The starting design is a nanobody that lies across a helical surface and neighbouring loops of its target, an HTH crp-type domain-containing protein from Streptomycetaceae. Every structure and effect on binding described here is computed by a predictive model, not measured.

Target sequence: MMLYSSTALWSILPDLDLPPATMRVLARLQSVQQPGGLIVESQVDMAGALGLSQVTVSRSMRTLRERNLVIGPRGAKRLHPLIAGYASSEDYERAAIEAVRRDDIPDITVPLYVQPPPRVGHAPPLSAVS

Starting nanobody: QVQLAETGGGLVQPGGARTLSCAASESISDFLAVGWYRQAPGKPRELVAEITRSFRTEYGDSLKGRFTISRDNAANTVNLQMNNLAPEDTALYYCNAALPRGFRLRRYWGQGTQVTVSS

Modelled complex:
Amino acid sequence: MMLYSSTALWSILPDLDLPPATMRVLARLQSVQQPGGLIVESQVDMAGALGLSQVTVSRSMRTLRERNLVIGPRGAKRLHPLIAGYASSEDYERAAIEAVRRDDIPDITVPLYVQPPPRVGHAPPLSAVS
Amino acid sequence: QVQLAETGGGLVQPGGARTLSCAASESISDFLAVGWYRQAPGKPRELVAEITRSFRTEYGDSLKGRFTISRDNAANTVNLQMNNLAPEDTALYYCNAALPRGFRLRRYWGQGTQVTVSS
Repeated sequence: MMLYSSTALWSILPDLDLPPATMRVLARLQSVQQPGGLIVESQVDMAGALGLSQVTVSRSMRTLRERNLVIGPRGAKRLHPLIAGYASSEDYERAAIEAVRRDDIPDITVPLYVQPPPRVGHAPPLSAVS
Repeated sequence: QVQLAETGGGLVQPGGARTLSCAASESISDFLAVGWYRQAPGKPRELVAEITRSFRTEYGDSLKGRFTISRDNAANTVNLQMNNLAPEDTALYYCNAALPRGFRLRRYWGQGTQVTVSS
């Protein structure tokens, strides 16, 4: 089934700074989602499909939930409305408007980046806060 | 930051008509939805009318047929035509826009314009 999605995921992806396994899990969720971002595949099946351990998948899902890329209660988890797929662009509009009206959908979060202070003629410090 | 500016409020006699207009600081063609809410003293803010990017409309339950929303992407305005106004329609009317903004779904509000229907 073909799903409509906005380009929002691609516009924010560089700033998400996700670990490689977490990126693979996110990509899997995008490919197997039911309309509206509904996640029905088990972590066991996801691990098998990706060739990852169940611990790695569980850790990856925790990261996605911490960033609000995956939201919702246990048993009804879904991709954030900004990045979910829909049967039509009208369905995306309806879901996004409803999310705004309810004001109960958390923002997607990104790691903080602190740029090292500039200095004359030298490479930046090795340490960075993320 | 989206800025929304309402015009067209004022005093109206019962049975009268009035058009509210909302101008936006950004292109409304990029908004997922834009429309009007109202709030009477002591009451919660309620939807009056909303029009989506695909031009689908939604109206408050008791307002359909009397109020008409339209948007003009070229003029960058959203208009609310209100007919057969009654004292119950007295309220502060707000323009509202919804759009994605970076990592967030955001809602923006205007300052509001007062419509007063005197009996």

Numbering runs sequentially along each chain, without an antibody scheme. The binder's CDR2 meets the target's charged Glu90, Glu93 and Arg101, while CDR1 rests against its Tyr92 and Ile97. CDR3 covers hydrophobic target residues, including Ile12, Leu82 and Val100, and forms salt bridges with target Asp107. Each variant is built on, and compared with, the best design so far, called the parent sequence.

The replacements T52S and R104K give a predicted gain and are both carried forward. Binder Ser52 preserves the hydrogen bond to target Glu93, while Lys104 stays against target Asp107 without the former salt bridge. Binder Phe103 exchanges a backbone hydrogen bond to target Ile108 for contact with Tyr113. These mixed changes do not readily explain the gain.

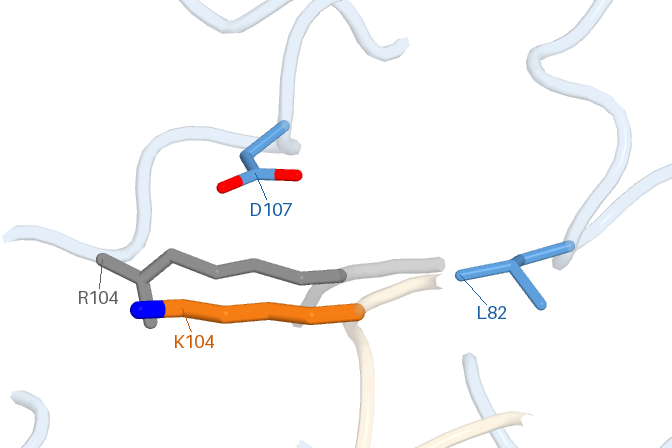
R104K is shown with the old side chain in gray, the new one in orange, and target Leu82 and Asp107 in blue. The close-ups each come from a single predicted structure, whose polar contacts are dashed; the text counts only contacts that most of the models share.

With F103I and L105F, predicted binding is weaker. The binder's new Phe105 reaches beyond leucine's contacts to target His80, Pro81, Ala96 and Ala99, but Ile103 loses target Tyr113. Removing one ring may cost more than adding the other returns.

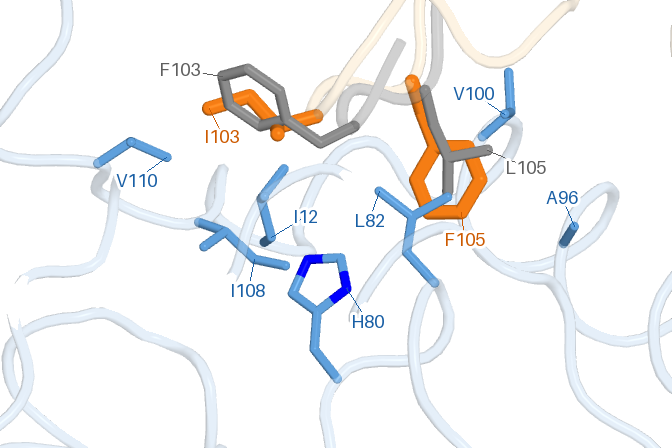
L105F and F103I appear with target Ile12, His80, Leu82, Ala96 and Val110.

Combining L105Y with R107D brings a large predicted loss. Binder Tyr105 adds contact with target Ala96, and Asp107 turns a like-charge approach to target Arg101 into a salt bridge. However, position 107 leaves target Val100, the pose shifts, and binder Glu58 loses its own bridge to Arg101, so the new pairing may merely displace an existing one.

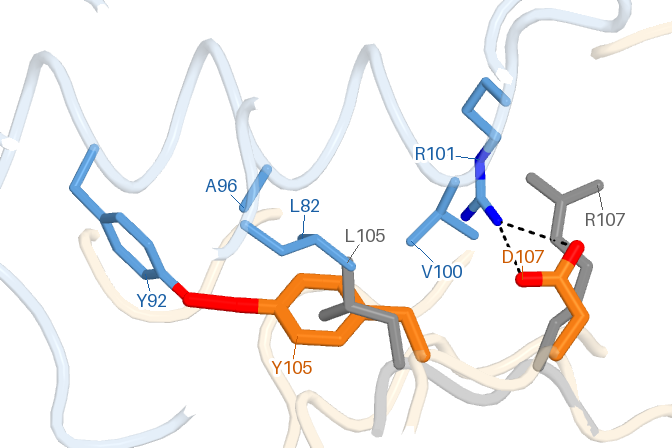
L105Y and R107D are shown near target Leu82, Val100 and Arg101, with the old binder laid onto the new pose.

The modelled interface improves with K104R and L105F, and both enter the parent sequence. In a shifted pose, the binder's restored Arg104 bridges target Asp103 and Asp107. Phe105 keeps target Leu82 and trades Val100 for Pro81, Tyr92, Ala96 and Ala99, a largely nonpolar patch suited to a broad ring. This suggests that the earlier loss alongside L105F owes more to F103I, although neither is isolated.

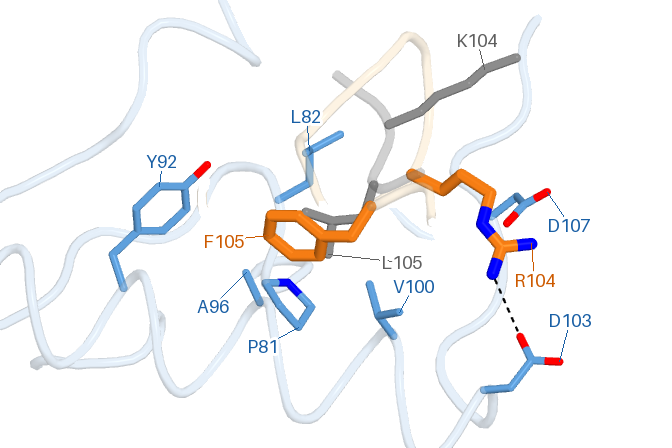
L105F and K104R appear with target Pro81, Leu82, Tyr92, Asp103 and Asp107, with the old binder superposed on the new pose.

F103I together with R107S makes predicted binding much weaker. Binder Ile103 gains target Tyr113 but gives up Asp15 and Ile108, including the backbone hydrogen bond. The short Ser107 only grazes target Val100, and binder Glu58 loses its bridge to target Arg101. New hydrogen bonds to that arginine from binder Tyr37 and Asn96 apparently cannot compensate.

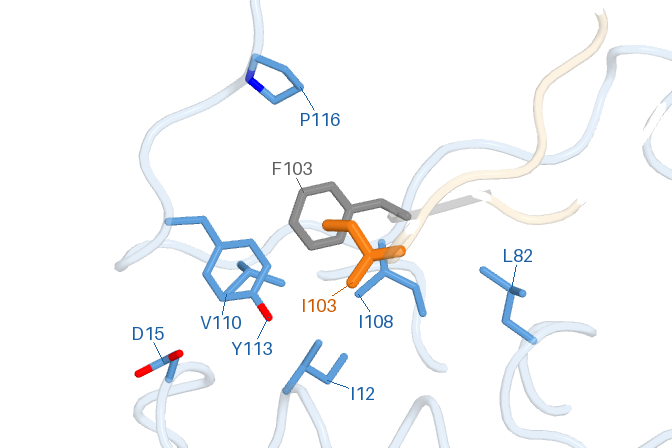
F103I is drawn among target Ile12, Asp15, Ile108, Val110 and Tyr113.

For F103T and R104I, the predicted loss is large. Binder Thr103 adds a hydrogen bond to the backbone of target Ile108 but no longer reaches Asp15 or Val110. Ile104, being uncharged, forfeits the bridges to target Asp103 and Asp107. Reduced packing and lost charge pairing may both contribute.

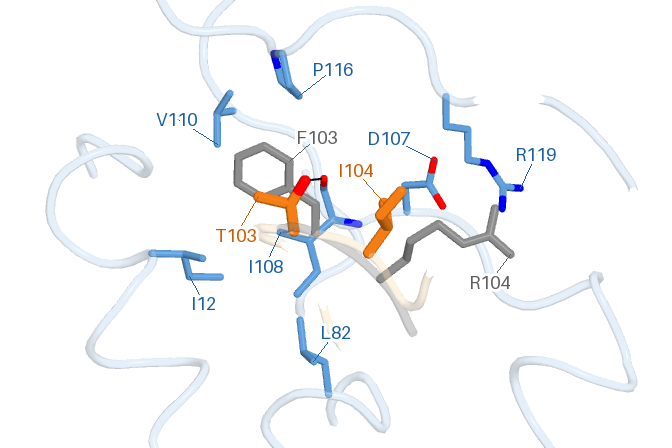
F103T and R104I are shown beside target Ile12, Asp107, Ile108 and Val110.

When F103L accompanies R107S, the modelled interface deteriorates sharply. Binder Leu103 retains the backbone bond to target Ile108 yet loses Asp15 and Val110, while Ser107 scarcely reaches target Val100. The pose shifts, and binder Arg104 loses its bridge to target Asp103. Preserving hydrophobicity and the backbone bond at 103 thus seems insufficient in this pairing.

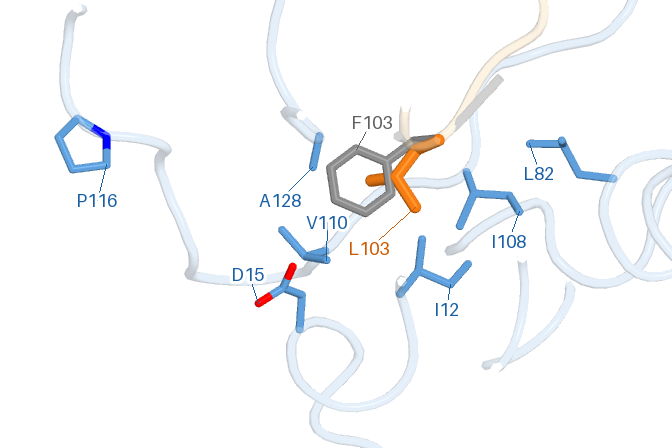
F103L appears with target Ile12, Asp15, Ile108 and Val110.

The variant carrying R53S and F103W shows a predicted loss. Binder Ser53 hydrogen-bonds to target Glu93, which the arginine only brushes. Trp103 keeps target Ile12, Ile108 and Val110 but loses Asp15 and the backbone bond in a shifted pose. A larger aromatic ring may be only a partial substitute for phenylalanine.

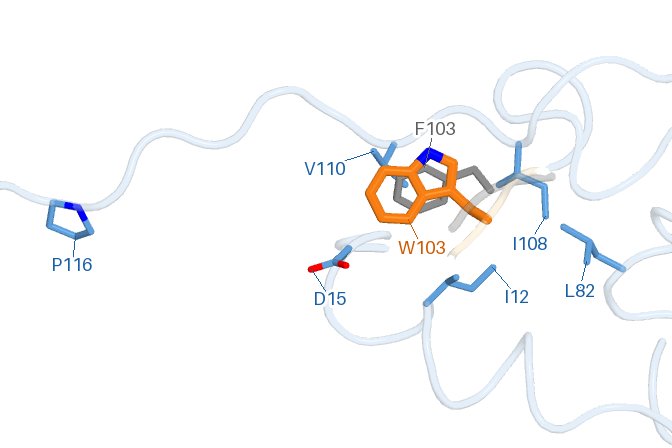
F103W is drawn against target Ile12, Asp15, Ile108 and Val110.

A33S and E50Y leave predicted binding far weaker. Binder position 33 touches target Ile97 as either residue, whereas Tyr50 exchanges the glutamate's salt bridge to target Arg101 for contact with Ile97. With no other contacts changing, the missing bridge is the likeliest cause.

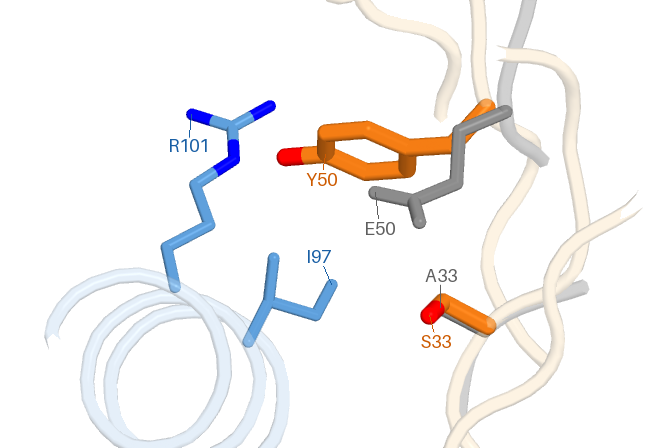
E50Y and A33S are shown with target Ile97 and Arg101.

With R53N and R56D, the modelled interface deteriorates. Binder position 53 remains marginal to target Glu93. Asp56 removes a positive charge near target Arg94, but loses the arginine's contact with Glu90 and finds no stable partner. A short acidic side chain probably suits this glutamate-bearing stretch poorly.

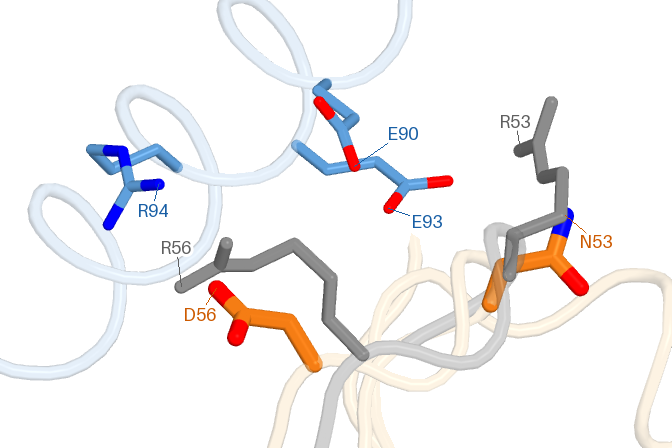
R56D and R53N appear beside target Glu90, Glu93 and Arg94.

Pairing S54A with F105S produces a large predicted loss, and the binder can no longer be placed reliably. In the parent sequence, Ser54 hydrogen-bonds to target Glu93 and Phe105 covers the patch around target Leu82. Removing both hydroxyl and ring plausibly weakens two separate anchors.

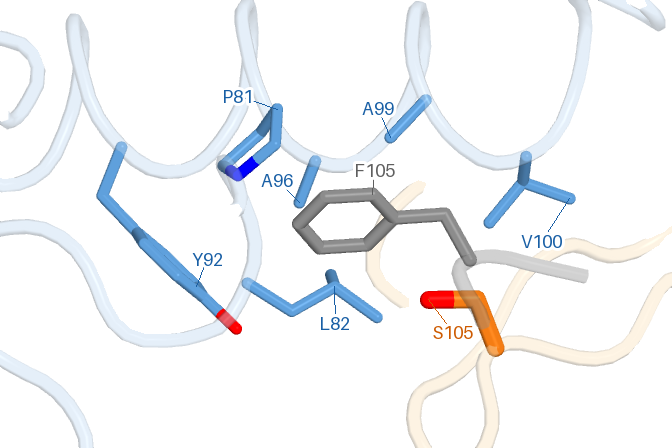
F105S is shown with target Pro81, Leu82, Tyr92, Ala96 and Ala99.

L32F and F103D make predicted binding much weaker and leave the pose uncertain. The parent's Leu32 lies against target Tyr92, and its Phe103 among target Ile12, Ile108 and Val110. A carboxylate would probably be unwelcome in that hydrophobic site, near target Asp15, although added bulk at 32 may also matter.

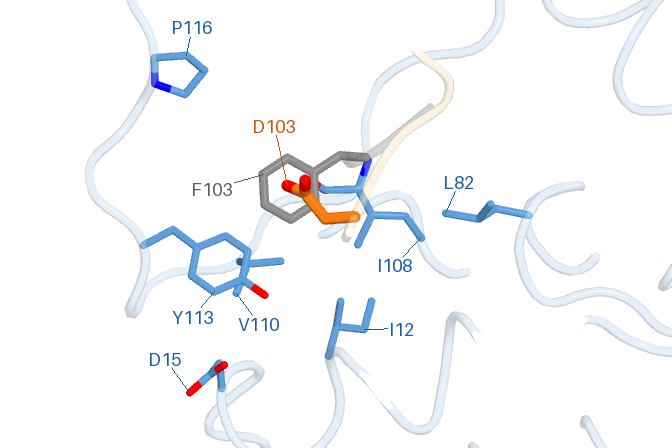
F103D appears among target Ile12, Asp15, Ile108 and Val110.

A98K and P100V yield a large predicted gain, and both join the parent sequence. Where alanine and proline make only glancing contacts, binder Lys98 lies along target Val100 and Arg101, and the binder's own Val100 meets target Leu82. The pose shifts: binder Arg56 bridges target Glu93, while Phe103 loses its backbone bond. Fuller packing, perhaps helped by release of proline's backbone constraint, appears to outweigh placing lysine near a like charge.

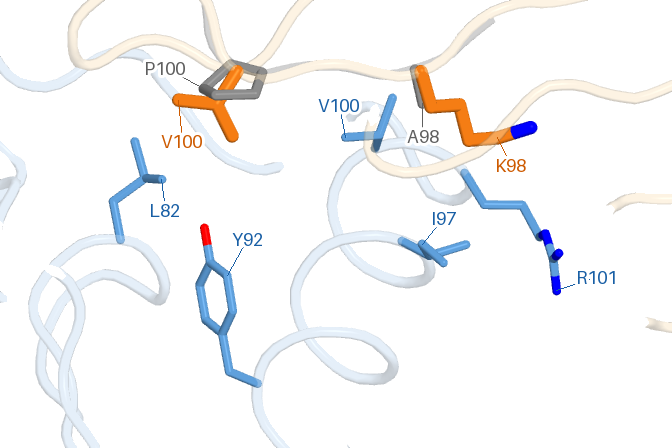
A98K and P100V are shown with target Leu82, Val100 and Arg101, with the old binder laid onto the new pose.

Under L32K and R107I, the modelled interface deteriorates severely, and no dependable pose emerges. The parent's Leu32 touches target Ala96, and its Arg107 now contacts target Val100 and bridges Asp103. Putting a charge at a nonpolar contact while removing one from a salt bridge could harm both sites.

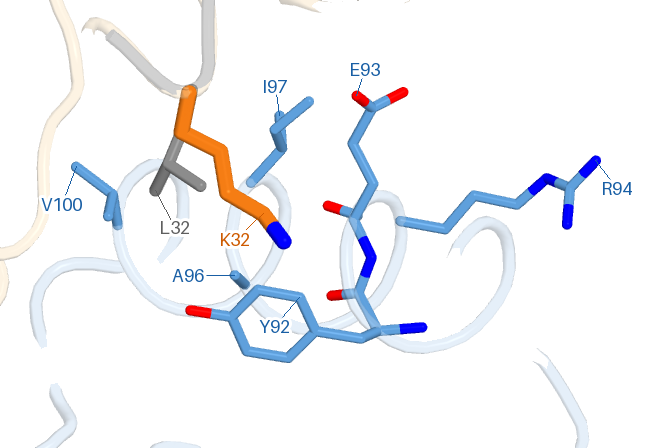
L32K is drawn near target Tyr92, Glu93 and Ala96, with the variant laid onto the parent's pose.

Predicted binding with L32W and K98Y is far weaker. Binder Trp32 adds target Tyr92 and Glu93, and Tyr98 adds Ile97, but the pose shifts and binder Arg107 loses its bridge to target Asp103. The bulky rings may gain their contacts at the expense of the overall fit.

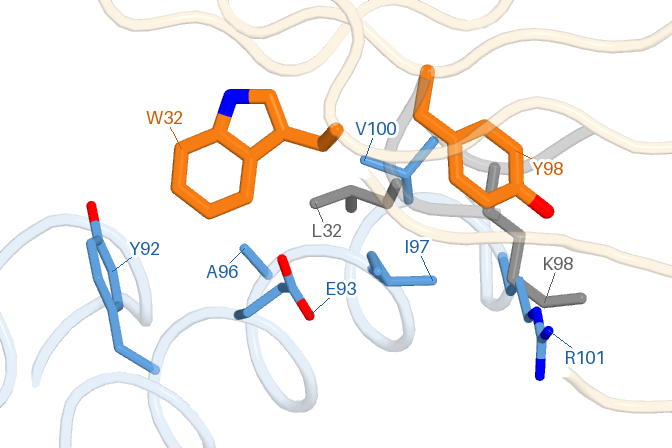
L32W and K98Y appear with target Tyr92, Glu93, Ala96, Ile97 and Arg101.

E26L with E50M gives a large predicted loss. Binder position 26 has no persistent target contact before or after. Met50 touches target Ile97 instead of bridging Arg101, and in the shifted pose binder Phe103 loses target Val110 and Tyr113. As with tyrosine, nonpolar contact at 50 seems a poor exchange for the charge pair.

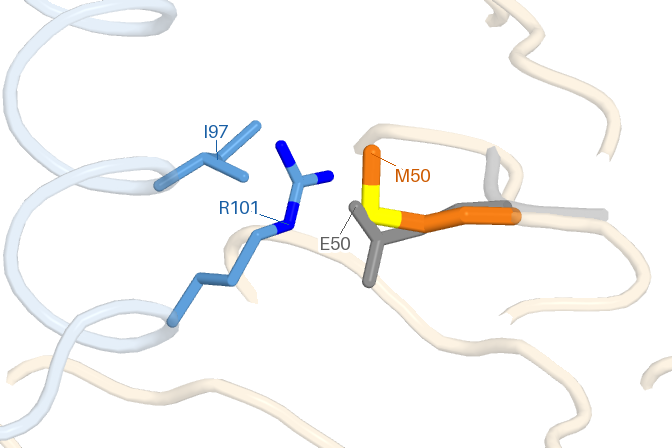
E50M is shown beside target Ile97 and Arg101.

With A33F and K98L, the modelled interface deteriorates greatly. Binder Phe33 extends to target Glu93, and Leu98 trades target Arg101 for Ala96 and Ile97. The pose shifts, and binder Phe103 loses target Val110. Relieving the like-charge approach brings no net benefit, perhaps because the ring at 33 crowds the helix.

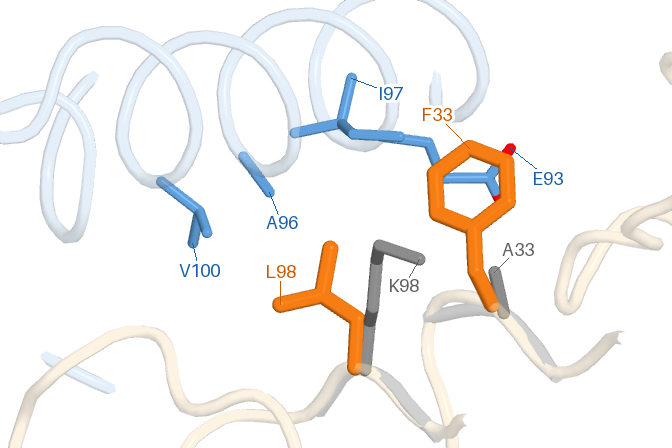
K98L and A33F appear with target Glu93, Ala96, Ile97 and Val100, with the old binder superposed on the new pose.

The best design overall carries T52S, A98K, P100V and L105F, with position 104 returned to arginine. Its interface is modelled with confidence, and its predicted binding is much stronger than that of the starting design.

Final sequence: QVQLAETGGGLVQPGGARTLSCAASESISDFLAVGWYRQAPGKPRELVAEISRSFRTEYGDSLKGRFTISRDNAANTVNLQMNNLAPEDTALYYCNAKLVRGFRFRRYWGQGTQVTVSS

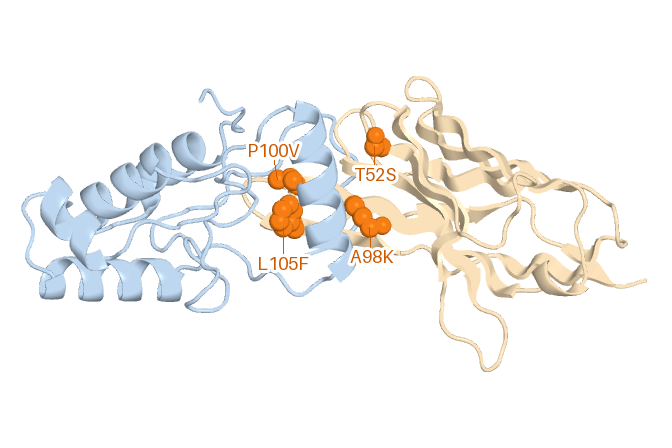
The final complex shows the target in pale blue and the binder in pale orange, with side chains that differ from the start as orange spheres.

Against this target, the predictions favor a hydrophobic CDR3 core flanked by polar partners, though paired replacements leave individual contributions inferred. Phenylalanine suits binder position 103, against target Ile12, Val110 and Tyr113, and position 105, over target Pro81, Leu82, Ala96 and Ala99. Binder Lys98 and Val100 together extend this packing. Around the core, the favored binder offers Glu50 and Glu58 to target Arg101, the small hydroxyls of Ser52 and Ser54 and the charge of Arg56 to target Glu93, and arginines at 104, 106 and 107 to the target loop bearing Asp103 and Asp107.

The predictions disfavor variants that replace binder Phe103, neutralize Glu50, remove Arg107 or put bulky rings at 32 or 33. Extra contacts are not expected to help when they cost the salt bridges to target Arg101 or disturb the seating of the binder's phenylalanines.